# A minibinder against a Bacillus DinB-like protein

The target is a DinB-like domain-containing protein from Bacillus, and the sequence shown may be one domain of it. Its site is mostly helical, with aromatic residues, acidic residues and histidines joined by parts of loops and strands.

Target sequence: MKKQDLIEHNESISEWVLSLEEAGDEAWLAPTAEGKWPPAAIVSHMLFWDQYSLTERFPYFAEGAKLPGFPDFQKINDEAEAYALSGTAKEEILRRFAETRARIIQMLAGLEESDLDKEFFIGGNKLSAREYFIDFAEHDLHHKEQVEQFLNARSS

Starting binder, 67 residues: MPETQLAFLYRATEGIGDDDDAVEATLDEARRRFGSVNEWRVELLASHSDGPSLEAAERLLEALRRR

Backbone model:
């Protein structure tokens, strides 16, 4: 994926998340499957990880950099779930997601194509910045498919 | 467009359940298709999974680290 493809993906995900305003409140808070997150928690999870990337990853991307390994992801996920299920309004979650993703898009727009080819380490794993954005794009599509399959099954 | 390693792992964890033989078979298939199993992508998988999928992803990660 070129820089422009990554920007278009992130714009598409933001538009999709905003479209969830049309989801009913019951569906928004219902588990997508037994023991699985509801749409509210999924979008909050995506938001919290976007915030983590903006604060703990993107500023430190540099050729040959050695970044810390994966954080305590269960703590991040638990906080995101608690935020979503504590009575936080759907509109607030969607707005914060879109604002946070807009910052990622603005950062991408400011990069040169060659900046995406910088290689660094996350823990013991070598990555390019491009691979980081591609892997999170696949994460976005996974959760979009999860939510869409759930919502479509309920509306039929 | 060919399925990526991460996309394969997402799809596989939705079906593994608590079956340890299925965990080993998944890692063997990933190695056959992609040449190696990237620990970063298994860590990413686990960090973005919930419920039974999280349990499956954690078993995949443990099994990978033992190899």
């Amino acid at each position: 994926m070129k820089k422009q493809d990554l920007i278009e993906h992130n714009e598409s995900i933001s538009e999709w998340v905003l479209s969830l305003e049309e989801a009913g409140d019951e569906a928004w808070l219902a588990p997508t499957a037994e023991g699985k997150w509801p749409p509210a928690a999924i979008v909050s999870h995506m938001l919290f990880w976007d915030q983590y990337s903006l604060t703990e990853r993107f500023p430190y991307f540099a050729e040959g950099a050695k970044l810390p390994g994966f954080p305590d992801f269960q703590k991040i996920n638990d906080e995101a779930e608690a935020y979503a299920l504590s009575g936080t309004a759907k509109e607030e979650i969607l707005r914060r997601f879109a604002e946070t993703r807009a910052r990622i898009i603005q950062m991408l727009a400011g990069l040169e194509e060659s900046d995406l080819d910088k290689e660094f380490f996350i823990g013991g794993n070598k990555l390019s910045a491009r691979e980081y954005f591609i892997d999170f794009a696949e994460h976005d599509l996974h959760h979009k498919e999860q939510v869409e399959q759930f919502l479509n099954a309920r509306s039929s | 467009m060919p399925e990526t390693q991460l996309a394969f792992l997402y799809r596989a964890t939705e079906g593994i359940g608590d079956d340890d033989d299925a965990v080993e078979a998944t890692l063997d298939e990933a190695r056959r298709r992609f040449g190696s199993v990237n620990e970063w992508r298994v860590e990413l998988l686990a960090s973005h999974s919930d419920g039974p999928s999280l349990e499956a992803a954690e078993r995949l990660l443990e099994a990978l680290r033992r190899r």

All structures and outcomes here are computed, and none has been checked by experiment. Each candidate makes one or more changes to the incumbent, the best binder so far.

## Helix 3 and its surroundings

Does L44I gain or lose predicted affinity, given that L44, in the binder's helix 3, packs against the target's F70 and F136? Neither; predicted affinity is conserved, and the starting design remains the incumbent. Isoleucine keeps F70 and trades F136 for D135, suggesting that leucine's exact shape matters little.

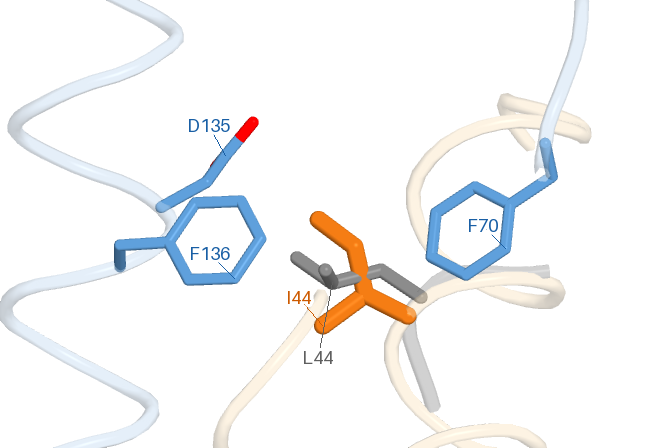
L44I beside the target's F70, D135 and F136, with the old side chain gray, the new one orange and target residues blue. The close-ups each come from a single predicted structure, whose polar contacts are dashed; the text goes by what most predictions agree on, which may be fewer bonds.

The binder's L6, in helix 1, rests on the target's D135 and E138. What does L6A do to predicted affinity? Nothing meaningful, so the incumbent stays. Alanine reaches only E138, but a hydrophobic side chain against acidic residues probably has little to lose.

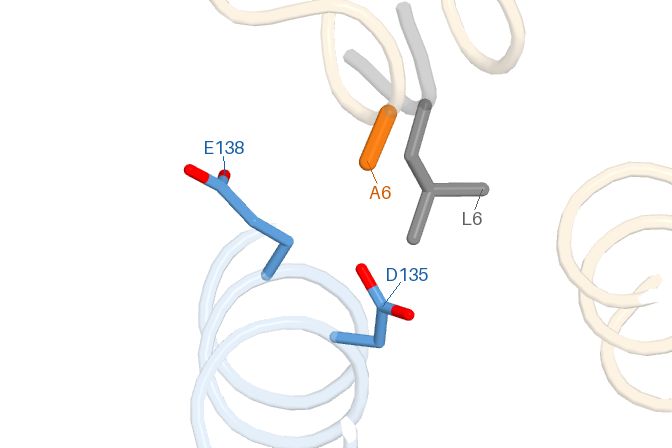
L6A with the target's D135 and E138.

Is E58K a predicted help, a hindrance or neither, when the binder's E58, in helix 4, only grazes the target's F73 and Q74? Neither, really, and it is set aside. Lysine just brushes Q74, and with no charged partner in contact, reversing the charge seems immaterial.

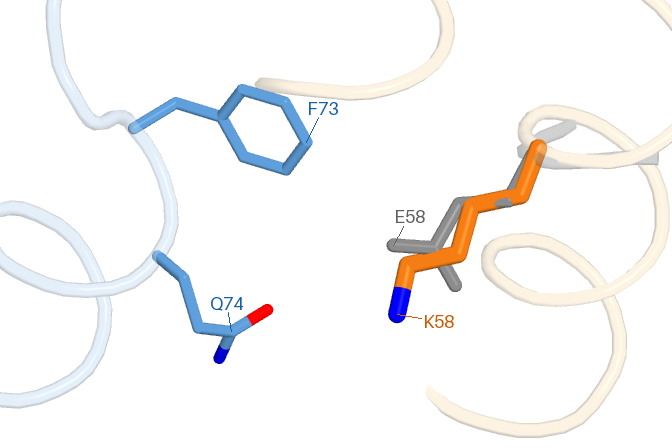
E58K with the target's F73 and Q74.

The binder's A7 (helix 1) hardly meets the target's E138, and its E39 (helix 3) hardly meets the target's N125. Does A7M+E39T gain or lose affinity? Modelled affinity is conserved, and the incumbent stands. Both contacts remain faint, as would suit positions at the edge of the interface.

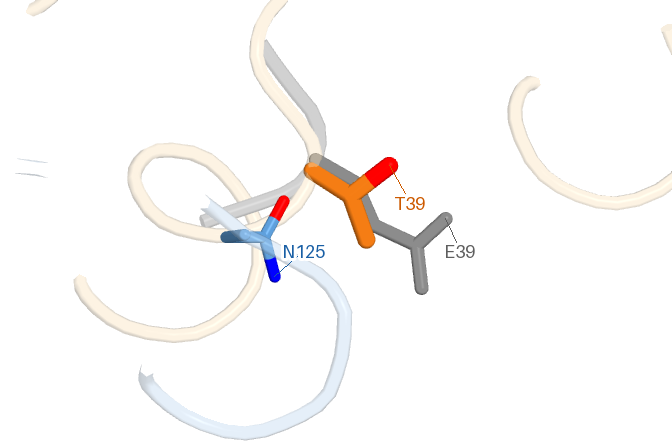
E39T with the target's N125.

The binder's loop residue T4 leans on the target's E138. Its S47, in helix 3, lies against the target's W49, F70 and F73 and hydrogen-bonds through its backbone to N77. What does T4S+S47N do? Predicted affinity holds steady, so neither change is kept. S4 loosens from E138, N47 gives up W49, and the binder's A46 loses its packing on F73. The surviving F70, F73 and N77 contacts at position 47 may be enough.

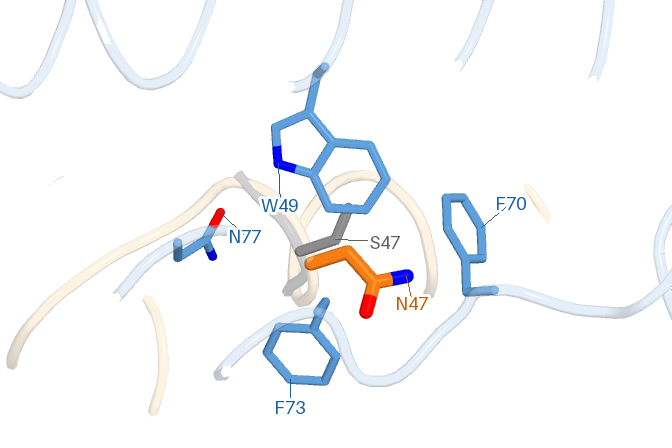
S47N with the target's W49, F70, F73 and N77.

## The loop at D50 and the flanking helices

The binder's D50 packs on the target's K36 and W37, forms a salt bridge and a backbone hydrogen bond with K36, and hydrogen-bonds to the W37 backbone. Its L54, in helix 4, sits on the target's F73. What is the verdict on D50L+L54G? A predicted hindrance, and it is dropped. L50 keeps the packing and its own backbone bond but loses the salt bridge and the bond to W37, while G54 has no lasting contact. The missing carboxylate is a plausible cause, though glycine may also unsettle helix 4.

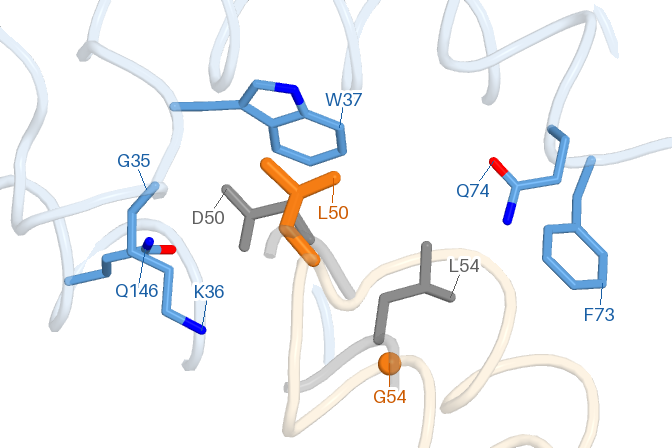
D50L+L54G with the target's K36, W37, F73 and nearby residues.

Does L6F, replacing the binder's leucine against the target's D135 and E138, gain or lose affinity? Neither, by prediction, and leucine stays. Phenylalanine touches only E138, just as alanine does, so this acidic surface appears to offer no reward for bulk.

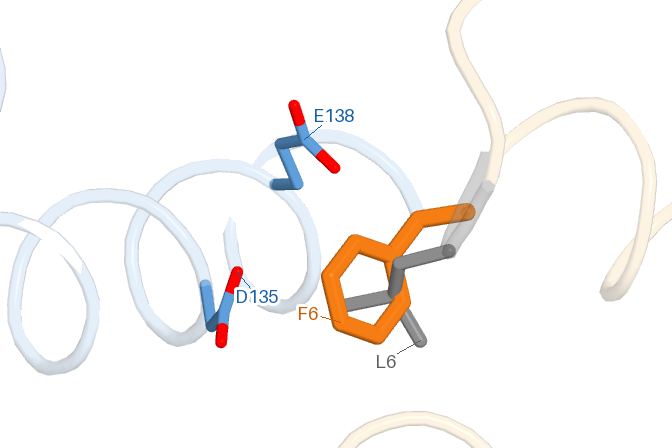
L6F with the target's D135 and E138.

What does E58R do, at the binder position that skims the target's F73 and Q74? Computed affinity holds steady, leaving the incumbent in place. Arginine gains a hydrogen bond to Q74, but such a peripheral bond may be worth little more than the bonds to water it replaces.

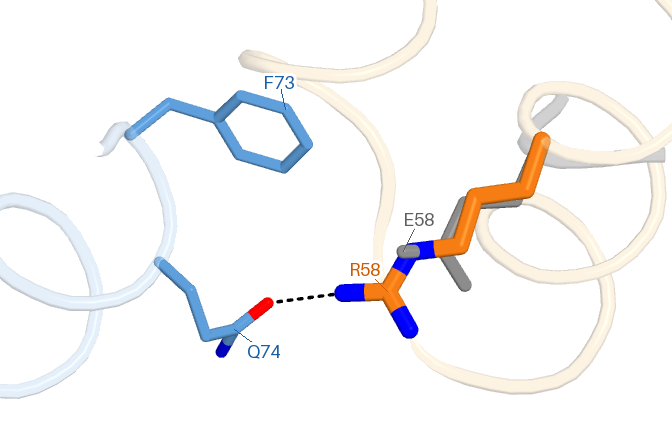
E58R with the target's F73 and Q74.

In the binder's helix 3, E39 is in faint contact with the target's N125, and A46 packs on the target's F73. Is E39Y+A46G a help or a hindrance? Neither is predicted, and the pair is not adopted. Tyrosine gets no firmer hold on N125, glycine only grazes F73, and the binder's S47 slips off the target's W49. The contacts do not explain why these losses are tolerated.

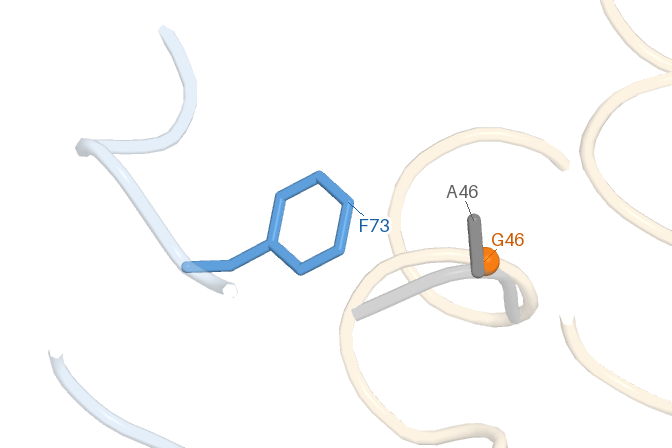
A46G with the target's F73.

## Helix 3 along the aromatic surface

The binder's W40 nestles among the target's F70, I122, N125, L127 and Y132, bonding to D135 and, through its backbone, to N125. Its S47 contacts the target's W49, F70, F73 and N77. Does W40F+S47A gain or lose affinity? It loses a great deal in the prediction and is discarded. The model cannot place this candidate reliably, so no new contacts can be read. Phenylalanine is smaller than tryptophan and lacks its ring NH, making W40F the likelier cause, though this pair cannot separate the two changes.

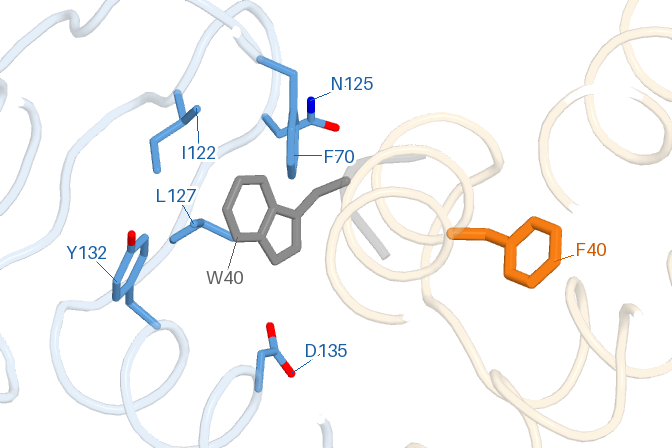
W40F, laid onto the incumbent's pose, with the target's F70, I122, N125, L127, Y132 and D135.

The binder's R41 forms salt bridges with the target's E131 and D135 and packs on D135, while its L44 lies on the target's F70 and F136. What does R41K+L44N do to predicted affinity? It raises it greatly, and this candidate becomes the incumbent. Lysine preserves arginine's contacts, and asparagine only brushes F70 and D135. The binder's W40 even loses its packing on L127 and Y132 and its backbone bond to N125. The contacts do not account for the gain, and neither change can be credited alone.

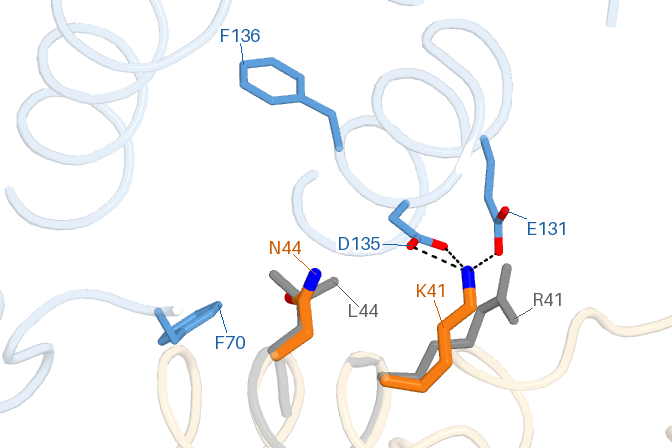
R41K+L44N with the target's F70, E131, D135 and F136.

In this incumbent, the binder's A46 only just reaches the target's F73. What is the verdict on A46G by itself? A predicted hindrance, so alanine stays. Glycine still grazes F73, and the binder's E14 gains a salt bridge to the target's K36, so the contacts show no clear cause. Glycine may loosen helix 3, although its earlier tolerance alongside E39Y suggests that any cost depends on context.

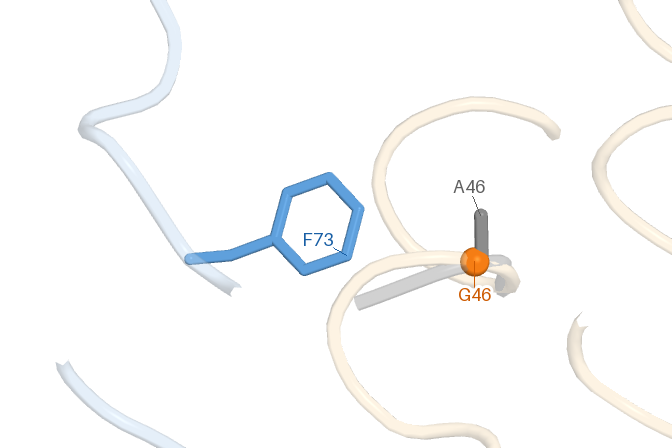
A46G with the target's F73.

The binder's K41 pairs with the target's E131 and D135, and its S47 still meets the target's W49, F70, F73 and N77. Does K41Q+S47M gain or lose affinity? Predicted affinity is conserved, and the incumbent holds. Glutamine exchanges the salt bridges for a hydrogen bond to D135, and methionine keeps serine's contacts. The binder's W40 picks up L127 and a bond to D135, while its L54 leaves F73. Either the positive charge is dispensable or the gains offset its loss.

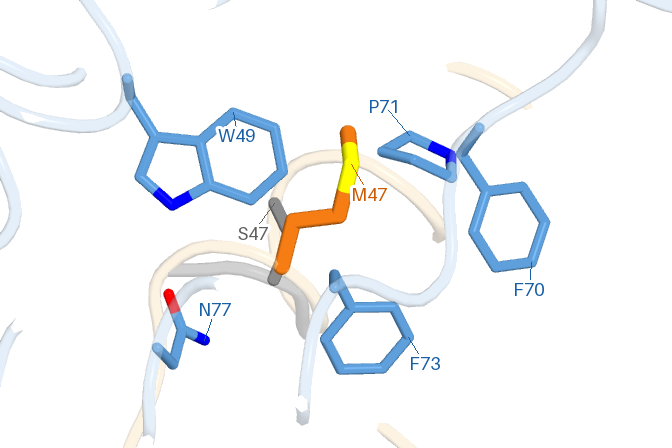
S47M with the target's W49, F70, F73, N77 and nearby P71.

What does S47A do alone, where the binder's serine faces the target's W49, F70 and F73 and bonds to N77? It raises predicted affinity and joins R41K+L44N in the incumbent. Alanine keeps those contacts, since the N77 bond uses the backbone. The binder's W40 regains L127, Y132 and its bond to N125, though L54 leaves F73. Alanine favors helices and puts no hydroxyl among the rings, which may seat helix 3 better. This also strengthens the suspicion that W40F causes the loss in W40F+S47A.

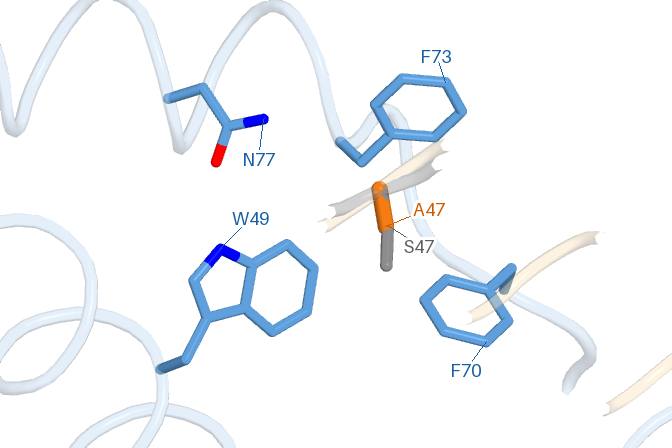
S47A with the target's W49, F70, F73 and N77.

## The acidic patch and F73

The binder's L6 rests on the target's D135 and E138, and its A7 lightly touches E138. Is L6F+A7L a help or a hindrance? A large predicted hindrance, and it is rejected. F6 moves onto the target's H139 and H142, and L7 grazes H142. The binder's Y10 leaves H139 and bonds to K36, and its K41 loses the E131 salt bridge and its packing on D135. New contacts from the binder's N44 to H139 and H48 to H143 evidently do not compensate. Since L6F and A7M are tolerated in separate candidates on the starting design, the combined bulk or the altered background may be displacing helix 1.

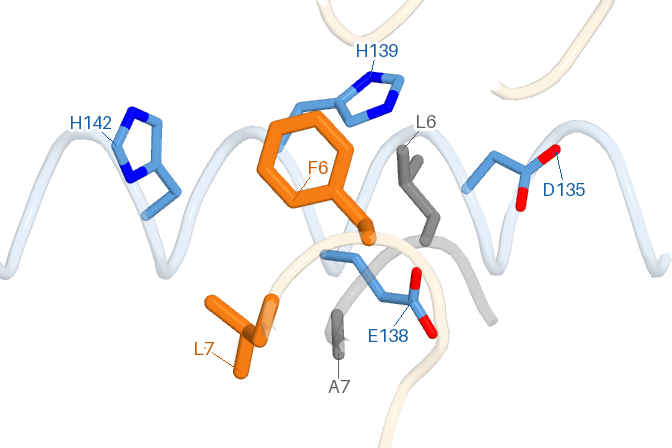
L6F+A7L with the target's D135, E138, H139 and H142.

The binder's A46 now packs on the target's F73. Does A46V gain or lose affinity? It gains predicted affinity and becomes the incumbent. Valine meets the same ring, and its extra methyl groups probably cover more of it.

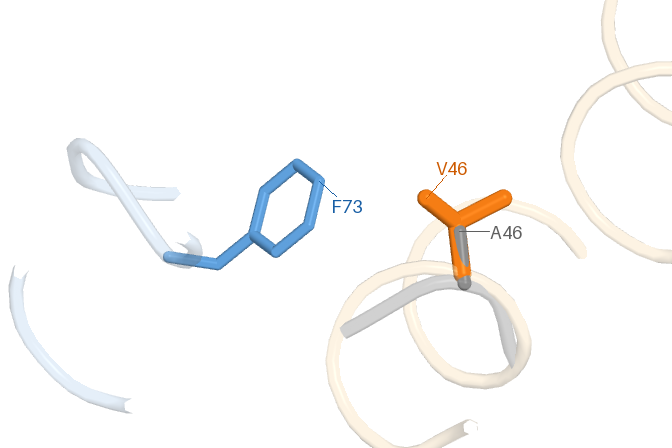
A46V with the target's F73.

## What the target wants from a binder

The best design carries R41K+L44N+A46V+S47A. It is predicted to bind far better than the starting design, with a confidently modelled interface.

Final binder: MPETQLAFLYRATEGIGDDDDAVEATLDEARRRFGSVNEWKVENLVAHSDGPSLEAAERLLEALRRR

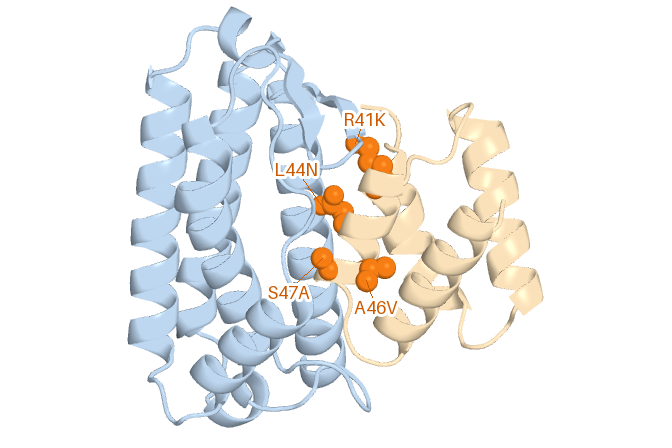
The final complex, with the target pale blue, the binder pale orange and side chains that differ from the start as orange spheres.

The predictions favor an interface built on the binder's helix 3. They support keeping tryptophan at 40, against the target's F70, I122, N125, L127 and Y132, with a hydrogen bond to D135. Small nonpolar side chains suit the aromatic surface: valine at 46 on the target's F73, and alanine at 47 on F70 and F73. Lysine at 41 and asparagine at 44 are favored as a pair, meeting the target's D135 and F70 respectively.

Aspartate at 50 appears worth keeping for the target's K36, W37 and Q146. The binder's H48 bonds to the target's H45, H139 and H143, its Y10 packs on H139 and H142, and its E14 and S53 engage K36. These positions are never varied, so their value is inferred from contacts alone.

Binder positions 4, 39 and 58 look tolerant of the changes tried. The predictions argue against glycine at 46, against enlarging 6 and 7 together, and against the pair D50L+L54G, and they suggest caution about shrinking W40.